Mutating a nanobody against ferritin

The target is ferritin from Bacillaceae: MNEQIQKLLNNLIQLKHVSSTLYLAMSNYMNRLNYKGMDSWLRLQSEEERTHMLKLIDAPQTLVIVQDFLREQVDEEAQAQTIVDRLKIAQNNPAAIFILDQELGQRKAAPAGGAAAQG

The starting nanobody, numbered sequentially along its chain, is: EVQLVESGGGLVQPGGSLRLSCAASDYPSYIVENGWYRQAPGKGREFVAAIRGIFYTYYADSVKGRFTISRDNSKNTVYLQMNSLRAEDTAVYYCAAELLDDLDKLYWGQGTQVTVSS

In silico complex, binder last:
């Protein structure tokens, strides 16, 4: 039982590492096409995957931790699917693509420590 | 255990198109990657296309530009759009999945026949 949890955690770390690298490659591709908003969105996603990977390395080796990270992966894929669907709607329309790119560029990095600093 | 069911095969003329579908059973296991492989009579099984997540796709050189792989996670289904079909594309096409549970193993469907003939 504990061996299965350890195997799942190691596989999930590998998944997060590969995903981070793939998002970064996609970010570079969008940069070369001058889609700065899509580039920024993908770069932040790459950094988020790497952050999750590092948290997973330091986390307790429990099934709850694995389940939490899998739920996040499902949510990420749903967000990605929404973006793909919007791209399909906007295809062949440069103004729509430009608007979508600007919207994706509004994504912000997650706050450090999870709380906003007060002045 | 995940079960994969292919559909969409058939007989088509050269230059035609087919769309293959592969539905995965709703098993509580995470699919990391989906792929398509094919096996022509008298030959080994060869890689055709794969998709990881929604965005990352890769293809065998022989099908680049003609085939497109996609995945719809809401339906737990992967697709292979095959355009500009040629006689050499004739084969049994197999859907494959790699699960988080065991990254060293591919799970296979039973295959669907694609025949490209005049």
């Amino acid at each position: 039982m504990n061996e299965q949890i350890q195997k799942l955690l190691n596989n999930l770390i590998q998944l997060k590492h590969v995903s981070s690298t793939l998002y970064l490659a996609m970010s570079n591709y969008m940069n070369r096409l001058n889609y700065k908003g899509m580039d920024s969105w993908l770069r932040l996603q790459s950094e988020e995957e790497r952050t999750h990977m590092l948290k997973l390395i330091d986390a307790p080796q429990t099934l709850v931790i694995v389940q939490d990270f899998l739920r996040e992966q499902v949510d990420e894929e749903a967000q990605a699917q929404t973006i793909v669907d919007r791209l399909k709607i906007a295809q062949n329309n440069p103004a729509a693509i430009f608007i979508l790119d600007q919207e994706l560029g509004q994504r912000k990095a997650a706050p450090a420590g999870g709380a906003a600093a007060q002045g | 255990e995940v079960q994969l069911v292919e559909s969409g095969g058939g007989l088509v003329q050269p230059g035609g198109s087919l769309r293959l579908s592969c539905a995965a059973s709703d098993y509580p296991s995470y699919i990391v990657e989906n792929g398509w492989y094919r096996q022509a009579p008298g030959k080994g099984r060869e890689f055709v296309a794969a998709i990881r997540g929604i965005f990352y796709t890769y293809y065998a050189d022989s099908v680049k530009g003609r085939f497109t792989i996609s995945r719809d996670n809401s339906k737990n289904t992967v697709y292979l759009q095959m355009n500009s079909l040629r006689a050499e594309d004739t084969a049994v096409y197999y859907c494959a999945a790699e699960l988080l549970d065991d990254l060293d193993k591919l799970y296979w469907g039973q295959g669907t026949q694609v025949t490209v003939s005049s």

All structures and binding effects described here come from computation, not from measurement.

How does Y30->F + I54->L affect the binder's recognition of the target? Predicted recognition suffers greatly. In the starting design, which is the parent, Y30 of CDR1 lies against target L15, L70, Q73 and E77 and hydrogen bonds to the last two, while I54 of CDR2 rests on target A80 and V84. The mutations remove a hydroxyl and move a branch point. The mutant cannot be placed reliably on ferritin, so contacts do not explain why such modest changes cost so much.

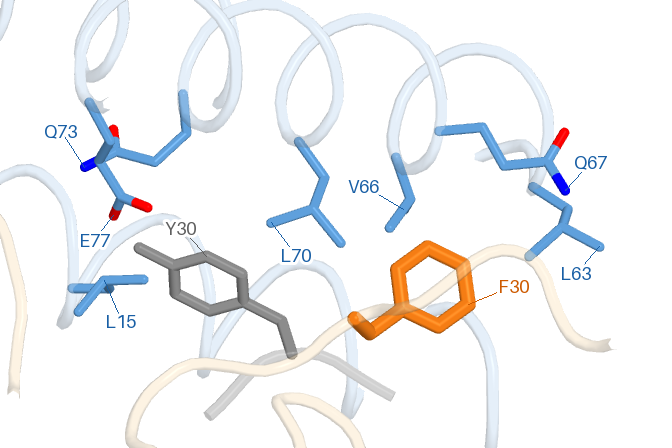
Y30->F near target L15, L70, Q73 and E77, with the old side chain gray, the new one orange and target residues blue. Throughout, dashed lines are the polar contacts of just the one model drawn; only those that persist from model to model count as bonds in the text.

Is the R52->A + I54->M + F55->I + L103->S mutant a weaker or stronger partner for the target? Much weaker, the prediction says, with no dependable binding position. In the parent, CDR2 residue R52 meets target V18, F55 covers target Y23, M26, A80 and V84, and CDR3 residue L103 touches target N11. Shrinking all three while making position 54 more flexible may give up too much packing surface.

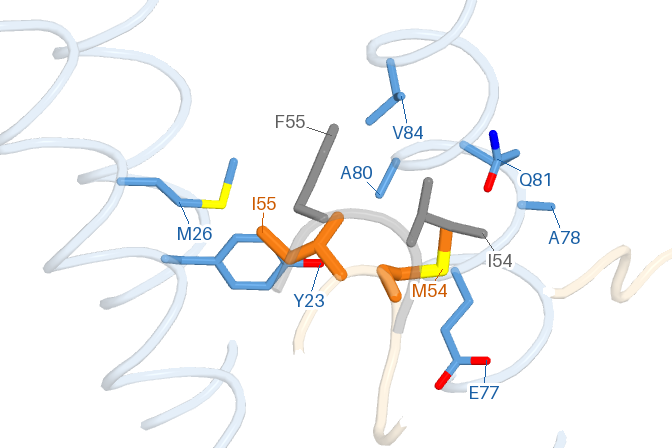
F55->I and I54->M beside target Y23, M26, A80 and V84.

For binding, is V32->W + Y56->W an upgrade or a downgrade? A large predicted downgrade. The parent's V32, in CDR1, contacts target L15, and its Y56, in CDR2, contacts target L22. Tryptophan can pack well against leucine, but one or both of these bulky rings may lack room, and no convincing complex emerges.

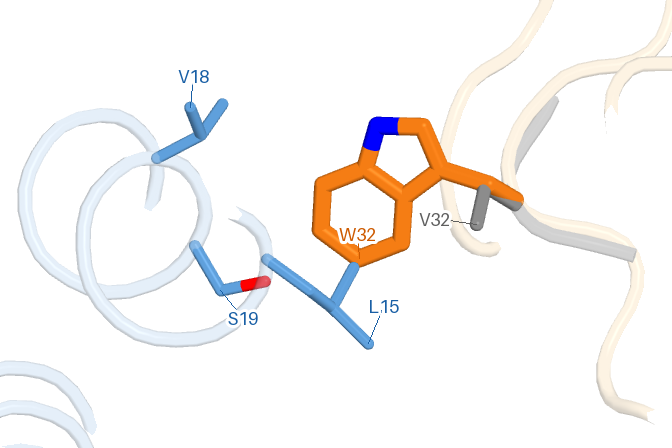
V32->W laid onto the parent's pose, near target L15, V18 and S19.

After V32->H + F55->V + Y56->G + L100->I, how well does the nanobody bind? It is expected to bind far less well, and its placement becomes uncertain. The parent's L100, in CDR3, nestles among target N11, L12, L15 and L70, with a backbone hydrogen bond to N11. The mutant reshapes that side chain, puts a polar ring where valine meets target L15, and removes two aromatic rings from CDR2. Any of these could be responsible.

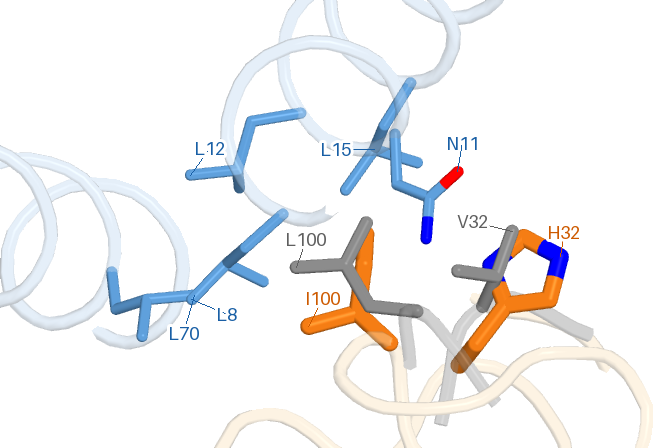
L100->I and V32->H among target N11, L12, L15 and L70.

What does Y30->W + G53->M + L100->Q do to recognition? It suffers badly in the model, which finds no trustworthy fit. Tryptophan enlarges the ring beside target Q73 and E77, and methionine adds bulk where CDR2 residue G53 only grazes target E77. Glutamine brings a polar amide to the leucine-rich patch that binder L100 occupies. Crowding and mismatched polarity are both plausible causes.

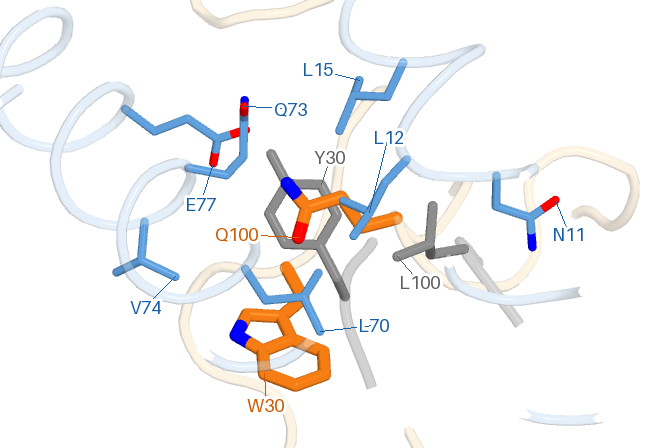
L100->Q and Y30->W with target N11, L15, L70, Q73 and E77.

Does S29->M + I54->L + Y56->F + E98->R make a weaker or stronger partner? Stronger, by prediction. CDR1 residue S29 has no lasting contact, whereas M29 reaches target L8. Binder F56 keeps target L22 and adds Y23 and M26, suggesting that a ring without a hydroxyl suits this largely nonpolar patch. Binder L54 keeps target A80 and trades V84 for Q81. Position 98 in CDR3 makes no steady contact with either charge, and binder D102 loses its salt bridge to target K7. The added hydrophobic packing may outweigh that loss, though no single mutation can take the credit. This mutant becomes the parent.

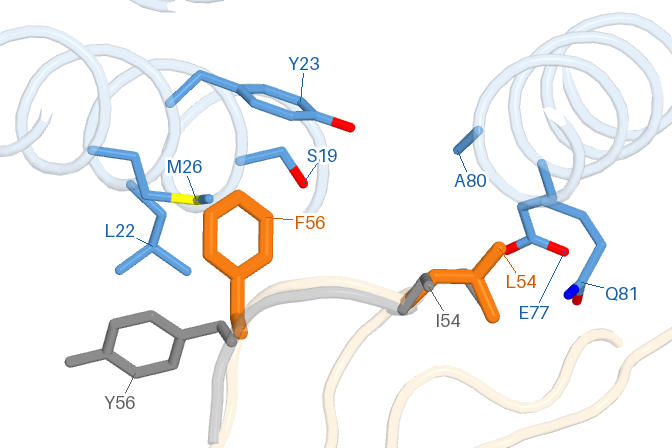
I54->L and Y56->F with target L22, Y23, M26, A80 and Q81.

Is P28->T + E33->S + R52->N an upgrade or a downgrade? A computed upgrade. CDR1 positions 28 and 33 have no steady hold on the target before or after. The shorter, neutral N52 gives up arginine's contact with target V18 and just brushes L22. Nearby, binder L54 moves from target A80 and Q81 to Y23 and E76, binder F55 gains target Q81, and binder Y30 leaves target L15. The benefit may come from the loops settling differently, since the new side chains add little contact themselves. All three mutations are carried forward.

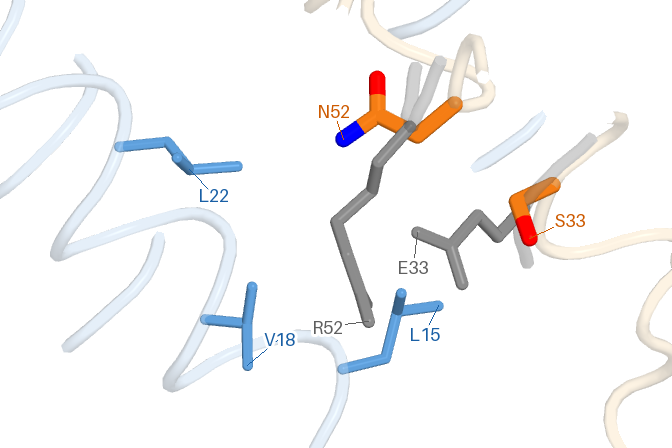
R52->N and E33->S shown with target L15, V18 and L22.

How well does the binder hold on after Y58->F + L100->M + D101->N + L103->Y? Less well than the parent, according to the model. In CDR2, F58 turns a glancing contact with target L22 into a fuller one. In CDR3, M100 keeps the backbone hydrogen bond to target N11 and exchanges L8 for L15 and L70, N101 stays peripheral, and Y103 meets target N11 and Q14 as leucine does. Binder L54 also gains target E77. These contacts do not account for the decline, and the parent stays.

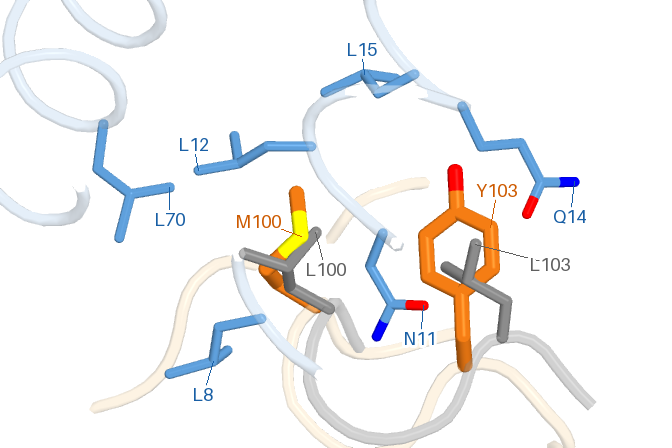
L100->M and L103->Y beside target L8, N11, Q14, L15 and L70.

How does recognition respond to L54->A + Y58->V + L100->T + D102->E? It is predicted to suffer severely, and no clear binding arrangement remains. The parent's L54 lies on target S19, Y23 and E76, and its L100 on target L8, N11 and L12, whereas its Y58 and D102 only skim the surface. Replacing two well-packed leucines with small alanine and polar threonine therefore seems the likelier source of harm.

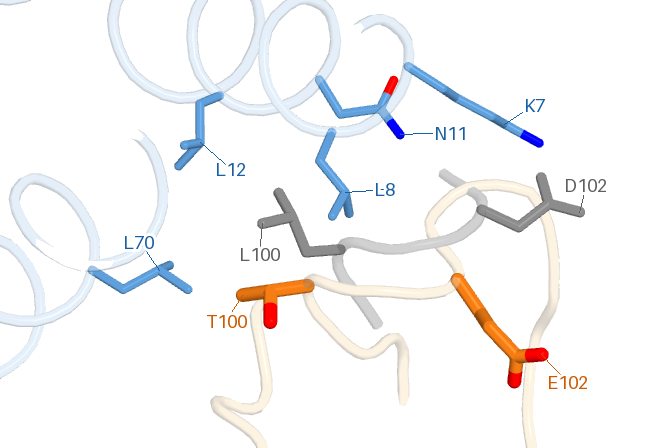
L100->T and D102->E overlaid on the parent's pose, near target K7, L8, N11 and L12.

Is the N52->F + L54->Y + F56->Y mutant a weaker or stronger partner? Far weaker, as computed. Binder F52 gains target L15, V18 and L22, but Y54 sits on target E77, A80 and Q81, away from leucine's site, and Y56 retains only target L22. Binder F55 leaves target Q81 and takes over Y23 and M26, while binder Y30 regains target L15. The pattern resembles the starting design, so the mutations may undo a favorable seating of CDR2.

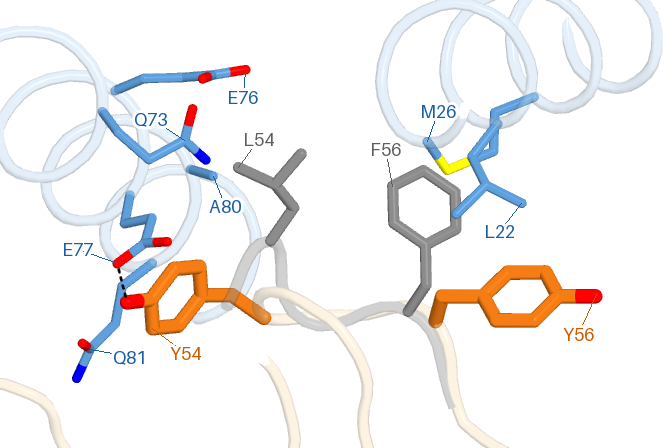
L54->Y and F56->Y with target L22, M26, E77, A80 and Q81.

Would G53->F + F55->G + Y58->E + R98->E be an upgrade or a downgrade? A steep downgrade in the prediction, without a credible docked position. Glycine removes the binder ring that covers target A80, Q81 and V84, while a new ring at position 53 may crowd target E77. One glutamate lands near the nonpolar target L22, and the other reverses a charge that has no steady target partner. Their effects cannot be separated.

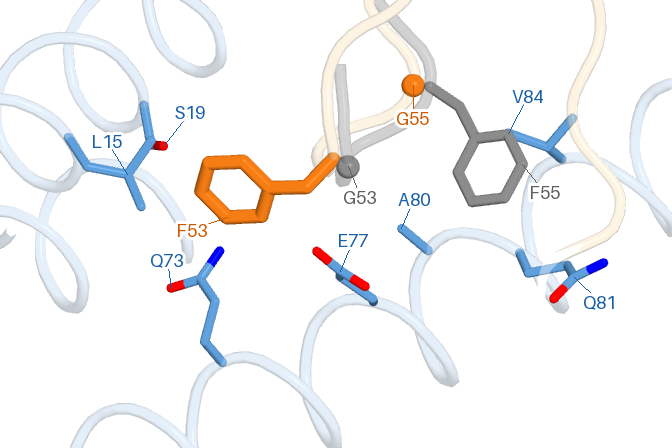
F55->G and G53->F placed on the parent's pose, with target E77, A80, Q81 and V84.

With Y30->F + V32->A + F55->W + D101->Q, how well does the nanobody bind? Much less well, the model suggests, and it cannot say where the mutant sits. Binder position 30 loses the hydroxyl suited to bonding with target Q73 and E77, and tryptophan may be too large where binder F55 meets target A80, Q81 and V84. The parent's V32 and D101 make only light contacts, though they could help shape their loops.

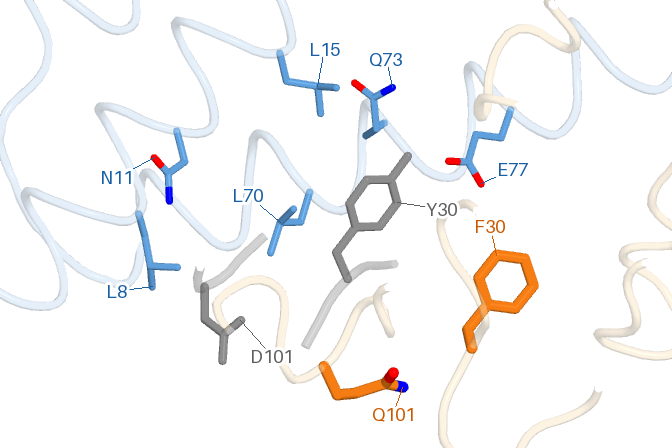
Y30->F and D101->Q superimposed on the parent's pose, near target L8, N11, L70, Q73 and E77.

What is the effect of M29->S + F55->G on recognition? Modelled recognition suffers. Binder S29 no longer reaches target L8, and G55 loses target A80, Q81 and V84. A new contact between binder L54 and target E77 apparently does not compensate for losing two hydrophobic side chains. The complex still forms in the model, which suggests that the heavier loss in the earlier F55->G mutant involves its other mutations.

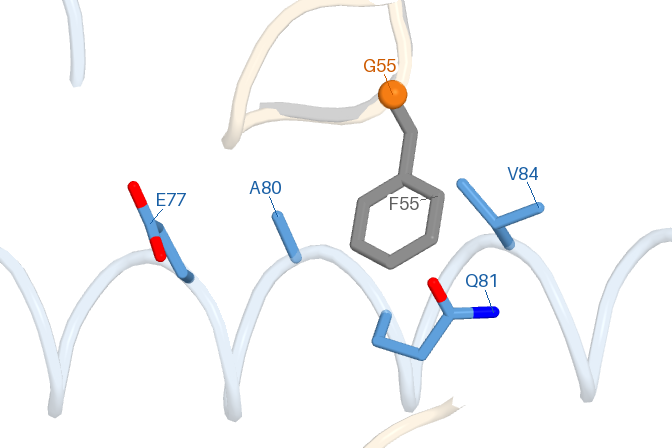
F55->G opposite target E77, A80, Q81 and V84.

Does Y30->F + N34->M give a weaker or stronger partner? A stronger one, in the prediction. Binder F30 still lies against target L70, Q73 and E77, without tyrosine's hydrogen bonds, and CDR1 position 34 has no steady contact before or after. Around target E77, binder L54 gains packing, framework N73 gains a hydrogen bond to the backbone, and framework R71 loses a salt bridge. The hydroxyl thus looks dispensable here. Because Y30->F also occurs in two mutants that fare very poorly, its value may depend on its neighbors, or M34 may help indirectly. Both mutations enter the parent.

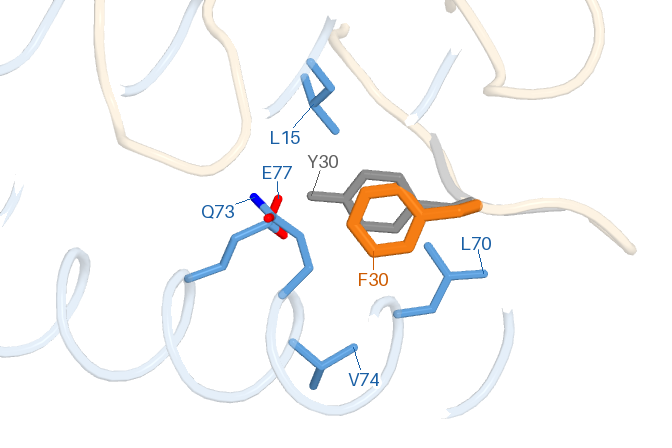
Y30->F beside target L70, Q73, V74 and E77.

For binding, is F30->P + L54->I + F55->W + L100->Q an upgrade or a downgrade? A major downgrade is predicted, with no reliable complex. Four packing residues change together. Proline removes the aromatic ring from target L70, Q73 and E77 and constrains the backbone, both CDR2 side chains change shape, and glutamine puts a polar group where leucine meets target L8 and L70. The blame could lie with any of them.

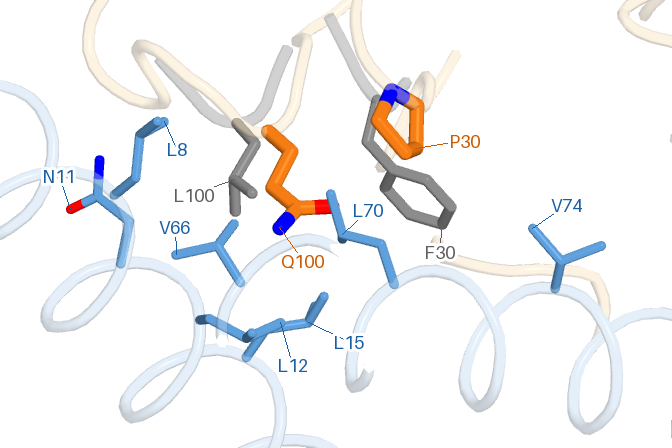
L100->Q and F30->P laid over the parent's pose, with target L8, N11, L15 and L70.

After V32->R + G53->L, how well does this binder bind? Far less well, by computation, and its position on the target is unresolved. The parent's V32 only brushes target L15, and its G53 grazes target E77 and A80. Light contact need not mean spare room: arginine brings bulk and charge toward a nonpolar residue, and leucine may obstruct a loop shape that glycine allows.

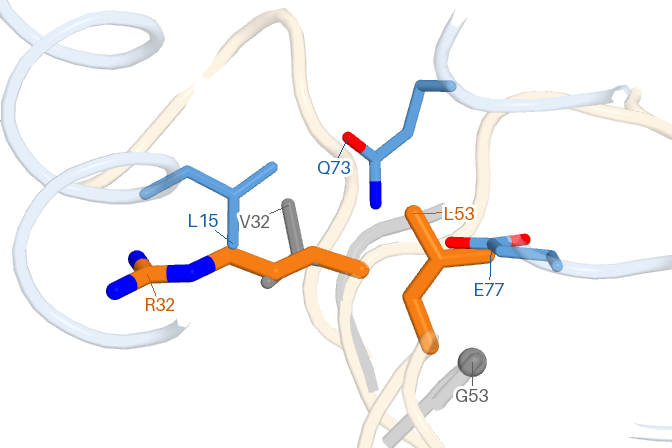
G53->L and V32->R set onto the parent's pose, near target L15, Q73 and E77.

How does L54->K + L103->H change recognition of the target? Predicted recognition drops sharply, leaving no well-defined fit. The parent's L54 rests on target Y23, E76 and E77, and its L103 on target N11 and Q14. Lysine might seem a natural match for two glutamates, and histidine for two amides. Yet polar residues also have hydrocarbon stretches, and leucine may pack against these better at one or both sites.

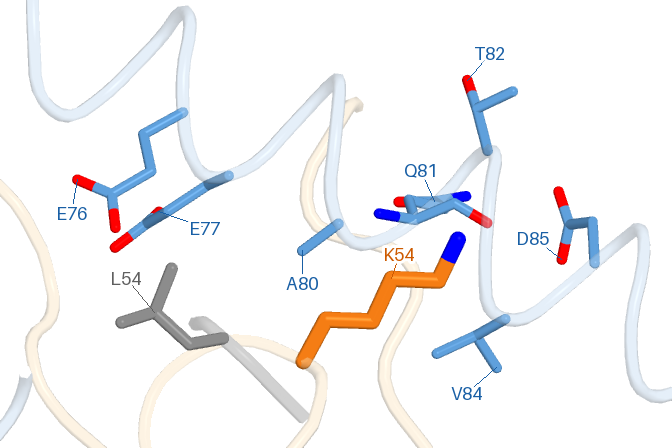
L54->K mapped onto the parent's pose, with target E76, E77, A80 and Q81.

The best design carries P28->T + S29->M + Y30->F + E33->S + N34->M + R52->N + I54->L + Y56->F + E98->R. It is predicted to bind far better than the starting nanobody, with moderate confidence in the modelled interface. Its sequence is: EVQLVESGGGLVQPGGSLRLSCAASDYTMFIVSMGWYRQAPGKGREFVAAINGLFFTYYADSVKGRFTISRDNSKNTVYLQMNSLRAEDTAVYYCAARLLDDLDKLYWGQGTQVTVSS

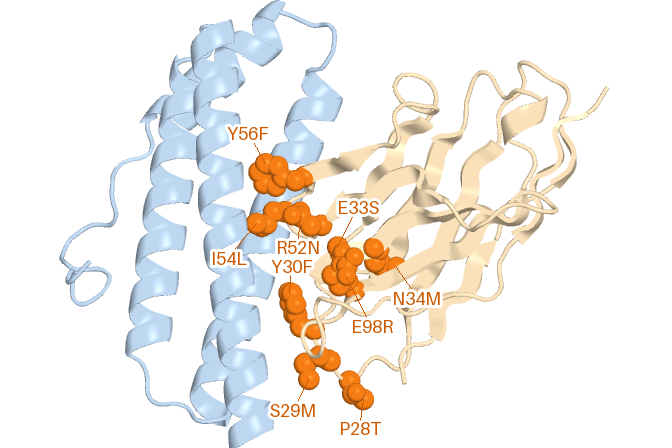
The whole final complex, with the target pale blue, the binder pale orange and side chains that differ from the start as orange spheres.

Against these ferritin helices, the predictions favor well-fitted hydrophobic side chains from all three binder loops. In CDR1, that means methionine at 29 for target L8 and a phenyl ring at 30 for target L70, Q73 and E77. In CDR2, it means leucine at 54 for target Y23, E76 and E77, phenylalanine at 55 for target A80, Q81 and V84, and phenylalanine at 56 for target L22, Y23 and M26. In CDR3, it means leucine at 100 for target L8, N11 and L70, and at 103 for target N11 and Q14. Hydrogen bonds from the binder's L100 backbone to target N11, and from framework N73 to target E77 and Q81, complete the interface.

The predictions disfavor mutants that replace binder V32, enlarge G53, shrink or enlarge F55, or put small, polar or charged residues in place of the interface leucines. Since every mutant combines several changes, these preferences are inferences, and they point toward a close fit over simply adding bulk or contacts.